A tryptophan sits among methionines and charged side chains on the surface of the bacterial starvation-inducible DNA-binding protein. That patch, formed by two helices and nearby loop residues, was the target for a 92-residue minibinder. All structures and outcomes here came from a prediction model rather than experiment, and real binding may differ.

Target: MLDNTNRLCVDAIARALADTHMLYMKAHNFHWNVEGPQFQALHAMFEEQYTDLAEASDELAERIRALGAYAPGTSAEFAKLATVRETEGRLSATEMLSETVKDYETVAETLRAGIAQADDAGDDVTAGMLTDRLEWHDKAAWMMRAMLA

Starting binder: SEKEKLVKELKEEAEKVYKELMEEAEKIDKGDKEAKRLKKMATLAYLLILALAVKFDQNDGDEKQDDLIIEHIKEALEYLKELLEKIKKRRQ

Structure prediction before any mutation:
């Protein structure tokens, strides 16, 4: 039986998983649709990102399973849990980058909340996993912000 | 121009650092998660340097913007060099 502390950790991981999945879909979309003189670099960059996000999704879902809970796995479940919004309309390369930076900042907020919950629970493994994701998102956003300035 | 030459040199240096990083990383156990993370960061940093170089080429005569782009390339290159050093330490 899952105690209340573990339920709160599972809920935090589920929110991170939903945001990670939303980012995965958006990075795929941008990989397919980016245009312009920076195509080769951005096409490869979005591919690197969705590849990383797919691996992260697997790790997060498996952590939920290790805590004894069922992982969310449908589009409807992810849409309900996610704070990252779907893309609206067709974006230029600059708009794709800007949206990605904002989304990474949104996910960082989700991750910080999850880290705080895992710390409160004494769940060092969850806290470490979410911290690793936060470091990635913060650093990648920093690099992408350099593009936009 | 002098700035065009500098950007070209920074791109060439970034490529050399990136290739060395990837070669050194190939010598680390494939199950090493930190090495995998460093490789992903290095690839992102290198690709962003390439994208910034294209942005520089497209920036017709705006000296302030040119200087900002060059500054960002230099910062990304320094980060890429830091990642190389971490890979070398990880390799032992």
């Amino acid at each position: 039986m899952l105690d209340n502390t573990n339920r709160l950790c599972v809920d935090a991981i589920a929110r991170a998983l939903a945001d990670t999945h939303m980012l995965y879909m958006k990075a795929h979309n941008f990989h397919w649709n980016v245009e312009g003189p920076q195509f080769q670099a951005l096409h490869a960059m979005f591919e690197e990102q969705y590849t990383d996000l797919a691996e992260a999704s697997d790790e997060l879902a498996e952590r939920i399973r290790a805590l004894g809970a069922y992982a969310p796995g449908t589009s409807a479940e992810f849409a309900k849990l996610a704070t990252v919004r779907e893309t609206e309309g067709r974006l230029s390369a600059t708009e794709m980058l800007s949206e990605t930076v904002k989304d990474y900042e949104t996910v960082a907020e989700t991750l910080r909340a999850g880290i705080a919950q895992a710390d409160d629970a004494g769940d060092d493994v969850t806290a470490g996993m979410l911290t690793d994701r936060l470091e990635w998102h913060d650093k990648a956003a920093w690099m992408m912000r350099a593009m936009l300035a | 121009s002098e700035k065009e030459k500098l950007v070209k040199e920074l791109k060439e240096e970034a490529e050399k650092v990136y290739k060395e990083l990837m070669e050194e990383a190939e010598k680390i156990d494939k199950g090493d998660k930190e090495a995998k993370r460093l490789k992903k960061m290095a690839t992102l940093a290198y690709l962003l340097i390439l994208a910034l170089a294209v942005k520089f080429d497209q920036n017709d005569g705006d000296e302030k913007q040119d200087d900002l782009i060059i500054e960002h390339i230099k910062e990304a290159l320094e980060y890429l060099k830091e990642l190389l050093e971490k890979i070398k330490k990880r390799r032992q």

The binder's second helix lay across the site, with lysines meeting the target's acidic residues and leucines meeting its methionines. The third helix reached the target's C-terminal end. Each design was made from the running best and compared with it.

The first design, L48H/V54A/H72F, scored below the start. Binder H48, in the second helix, reached target M45 and M144 as well as M143 and M147, but put a polar ring among greasy side chains. Binder A54 lost target P37, and F72 in the third helix gave up the histidine's hydrogen bond to the backbone of target A146.

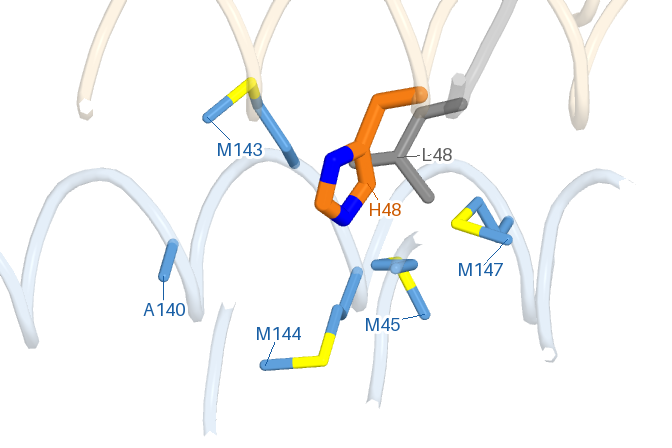
L48H beside target M45, M143, M144 and M147, with the old side chain in gray, the new in orange and the target in blue. Throughout, dashed lines are the polar contacts of just the one model drawn; only those that persist from model to model count as bonds in the text.

L44A/L48I/Y79H was predicted to be deleterious. Binder L44 had rested against target M45, A140 and M143, whereas alanine met only W136. Binder I48 kept its methionine neighbors, but H79 in the third helix only grazed target K139 and M143. Thinner nonpolar coverage may explain the result.

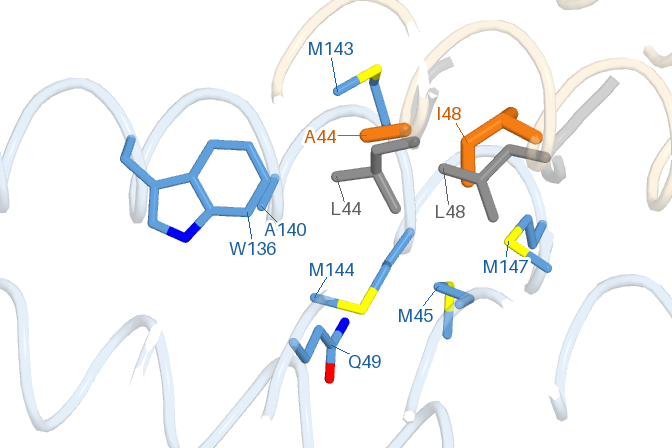
L44A and L48I near target M45, W136, A140, M143 and M147.

The calculation favored K40S/M41L, which became the running best. Binder K40 had formed salt bridges with target D52 and E55; serine instead hydrogen-bonded to target E48 and W136. Binder L41 stayed on W136 while releasing target K139, and binder L44 now touched the tryptophan too. A closer fit around that ring may have outweighed the salt bridges, which often contribute little when exposed to water.

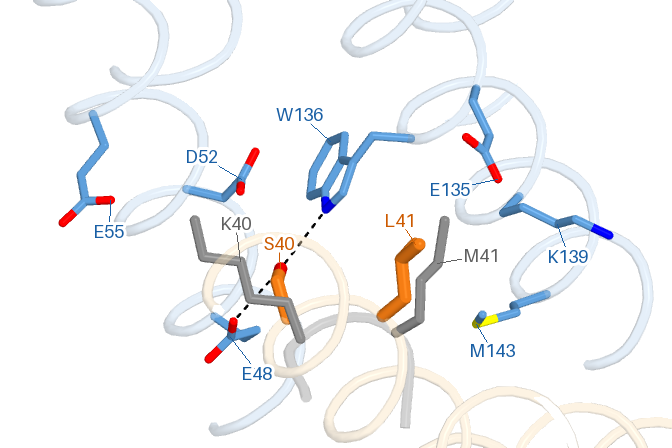
K40S and M41L with target E48, D52, E55, W136 and K139.

L52A/K55F ranked worse. Binder position 52 was peripheral before and after, but K55, late in the second helix, had hydrogen-bonded to the backbone of target M147 and A149. Phenylalanine cannot donate such bonds and merely brushed target Q38, making it the likelier cause.

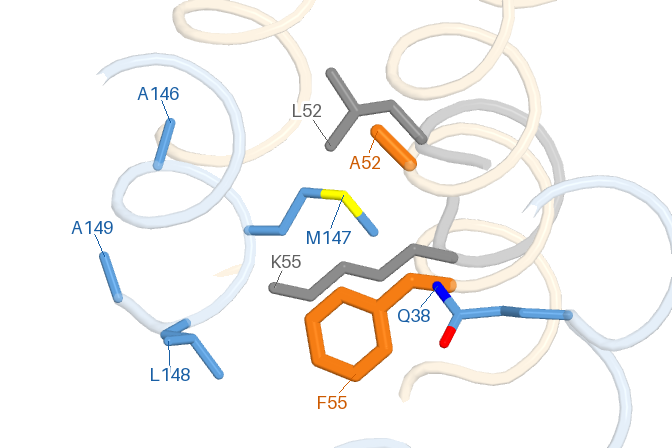
L52A and K55F near target Q38, M147 and A149.

L44V/A51V was expected to reduce affinity sharply. The shorter binder V44 retained target M143 but lost E48 and W136. Binder V51 kept its backbone hydrogen bond to target Q38 and added contacts with that residue and L42. Lost reach at 44 could have contributed, as could valine's modest helix propensity at both positions.

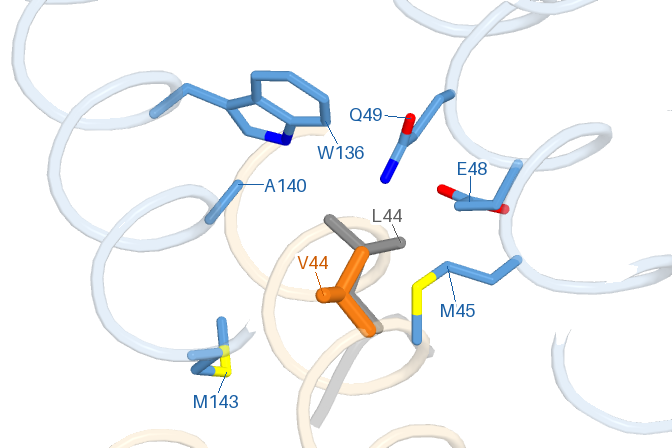
L44V facing target E48, W136 and M143.

L47E/L48R scored far below the running best. Binder E47 still lay against target A44 and M45, and R48 kept the leucine's neighbors while adding a hydrogen bond to the backbone of target W142. Both changes, however, placed charge on a nonpolar surface, where shedding water probably cost more than the new bond repaid.

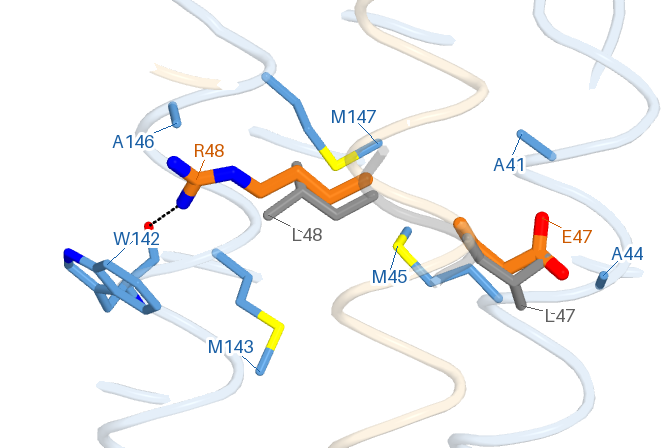
L47E and L48R with target A44, M45, W142, M143 and M147.

R37H/L44V was disfavored. In the binder's second helix, position 37 traded a salt bridge with target E135 for contact with W136. Binder V44 again lost target E48 and W136, so the histidine's own effect could not be separated.

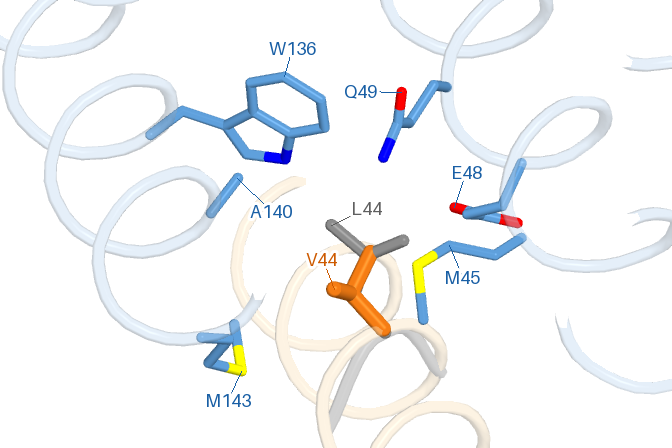
L44V with target M45, E48, W136 and M143.

A45V/L48K was predicted to be strongly deleterious. The binder shifted on the target, leaving its V45 only just in reach of target M143. Binder K48 skimmed target M147, where leucine had covered M143, A146 and M147. The move also brought binder R37 near the like charge of target R133. A lysine avoiding the methionine patch could account for the rearrangement.

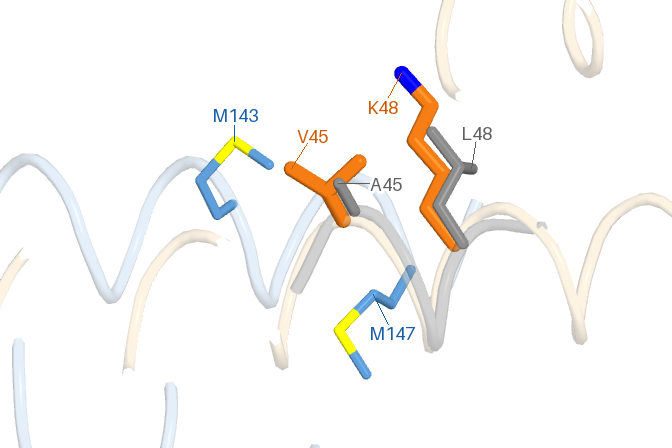
A45V and L48K near target M143 and M147, with the old binder laid onto the new pose.

L41A/L52A/H72T ranked much worse. Binder A41 still touched target W136, though with less surface to offer, and the hydrogen bond from binder S40 to that ring disappeared. Binder A52 had no stable partner, nor did T72, where histidine had met target A146. Shrinking all three side chains probably loosened both ends of the interface.

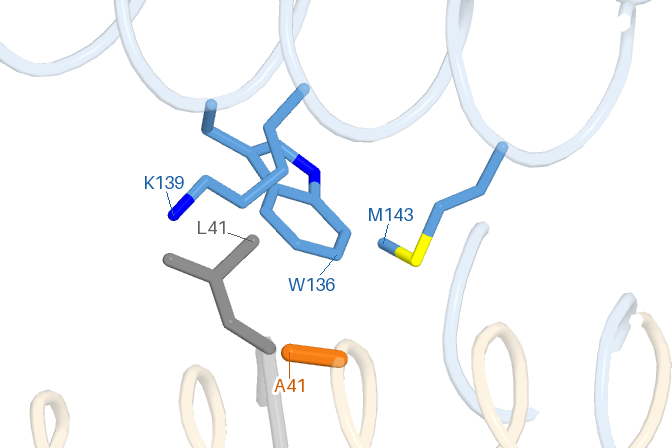
L41A beside target W136, K139 and M143.

A51F/K55M/Y79W was expected to reduce affinity. Binder F51 reached target L42 and L97, while W79 kept the tyrosine's partners. However, binder M55 lost the hydrogen bonds to the target's terminal backbone, and binder V54 and Q58 came off target P37. The added bulk apparently did not compensate.

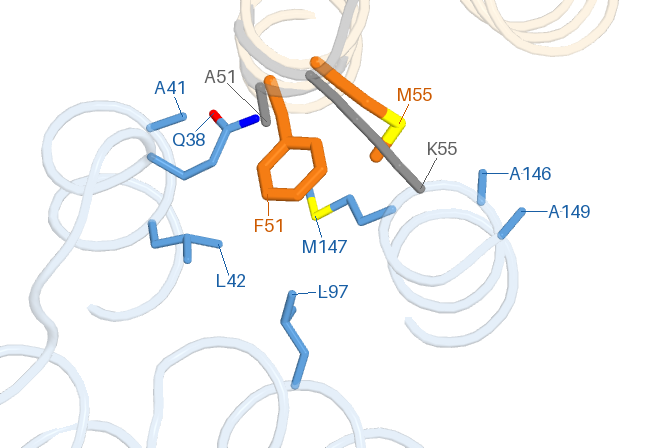
A51F and K55M among target Q38, L42, L97, M147 and A149.

The calculation strongly disfavored S40A/V54I/Y79R. Without its hydroxyl, binder position 40 touched target W136 but no longer hydrogen-bonded to it or to E48. Binder I54 lost target P37, and R79 found no lasting contact where tyrosine had covered target K139, W142 and M143. New salt bridges elsewhere did not rescue the design.

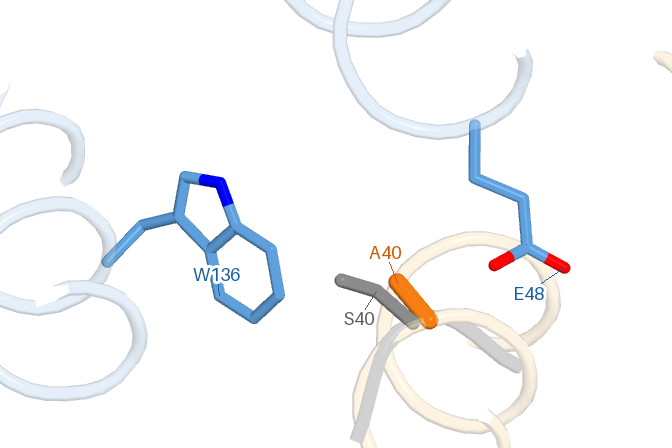
S40A with target E48 and W136, the old binder laid onto the new pose.

K36H/L44V/L50F scored below the running best. Binder positions 36 and 50 were marginal: the first lost a faint contact with target E55, and the second still just brushed target A41. Binder V44 met target M45 and M143 but once more missed E48 and W136, making it the main suspect.

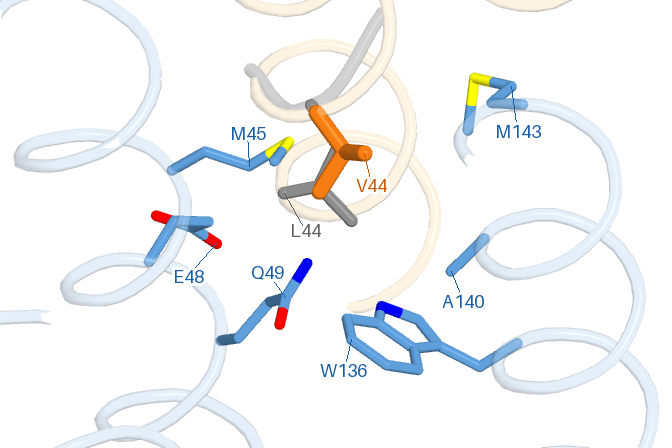
L44V near target M45, E48, W136 and M143.

L44W/L48K ranked far worse. The model could not place the binder reliably, so there were no new contacts to interpret. Both leucines had been central, bridging target W136, M143 and M147, and a bulky ring together with a charge may have been too disruptive there.

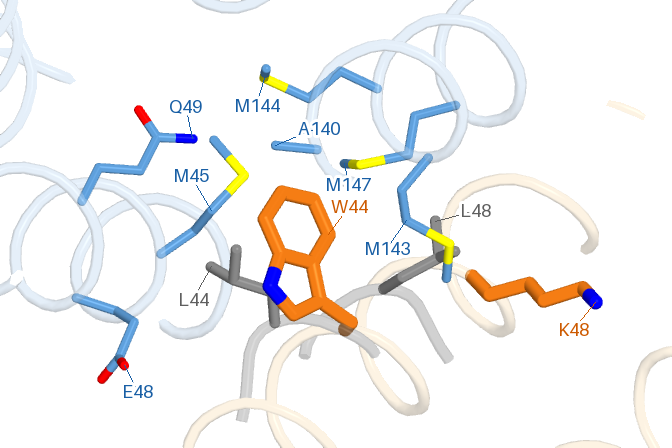
L44W and L48K with target M45, E48, M143 and M147.

S40K/L41M/L48F was predicted to be deleterious. It restored the binder's original residues at 40 and 41, recovering the salt bridges to target D52 and E55 at the expense of the serine's hydrogen bonds. Binder F48 touched the same residues as leucine. The result fit the earlier preference for S40 with L41, though the phenylalanine may also have mattered.

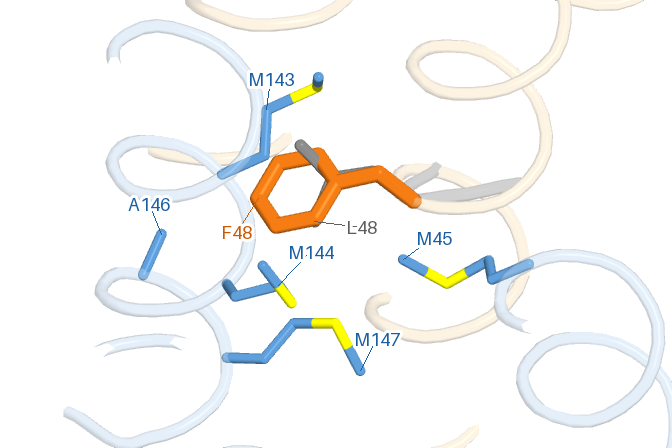
L48F against target M143, A146 and M147.

R37F/L48T/A76V was expected to enhance affinity and became the running best. Binder F37 replaced the salt bridge to target E135 with contacts to E135 and W136, plausibly gaining from an aromatic ring beside the tryptophan. The small, uncharged binder T48 kept target M143 and M147 but released A146. Binder V76, in the third helix, lay lightly against target W142 and M143. No change was tested alone, so the credit belonged to the set.

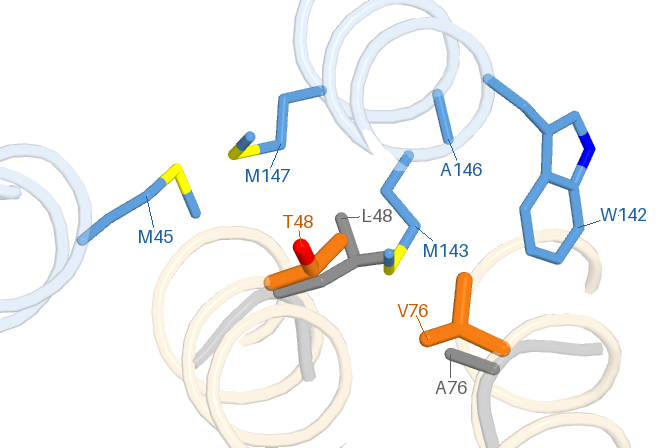
L48T and A76V near target W142, M143, A146 and M147.

That design was the best overall, carrying R37F/K40S/M41L/L48T/A76V. It ranked far better than the start, and its interface was predicted with confidence.

Final binder: SEKEKLVKELKEEAEKVYKELMEEAEKIDKGDKEAKFLKSLATLAYLTILALAVKFDQNDGDEKQDDLIIEHIKEVLEYLKELLEKIKKRRQ

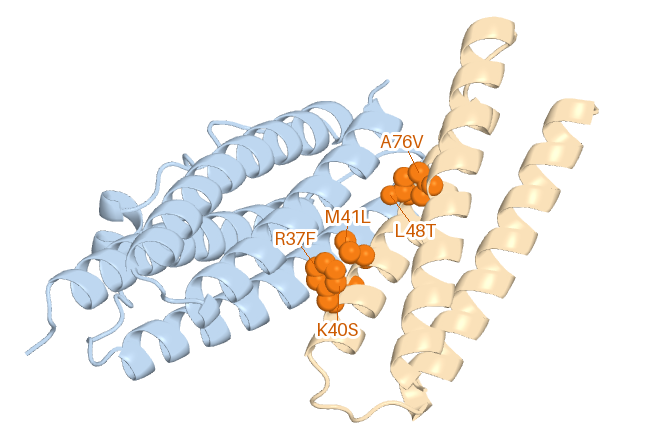
The final complex, with the target in pale blue, the binder in pale orange and side chains that differ from the start as orange spheres.

The predictions favored a binder that surrounded target W136, with an aromatic ring at 37, leucines at 41 and 44, and a small hydrogen-bonding serine at 40 that also engaged target E48. Leucine at 44 linked the tryptophan to target M143, and every design that replaced it ranked worse. Along the target's methionines, the calculation preferred nonpolar L47 and an uncharged residue at 48, either leucine or, in the final combination, threonine.

Farther out, the favored binder kept a small A51 and V54 by the target's P37–Q38 loop, K55 and H72 as hydrogen-bond donors to its terminal backbone, and Y79 against target K139 and W142. Since changes always came in groups, these preferences remain inferences. They argue against charge on the methionine patch, shortening L44 or removing those donors, and against assuming that more salt bridges or larger side chains will improve predicted affinity.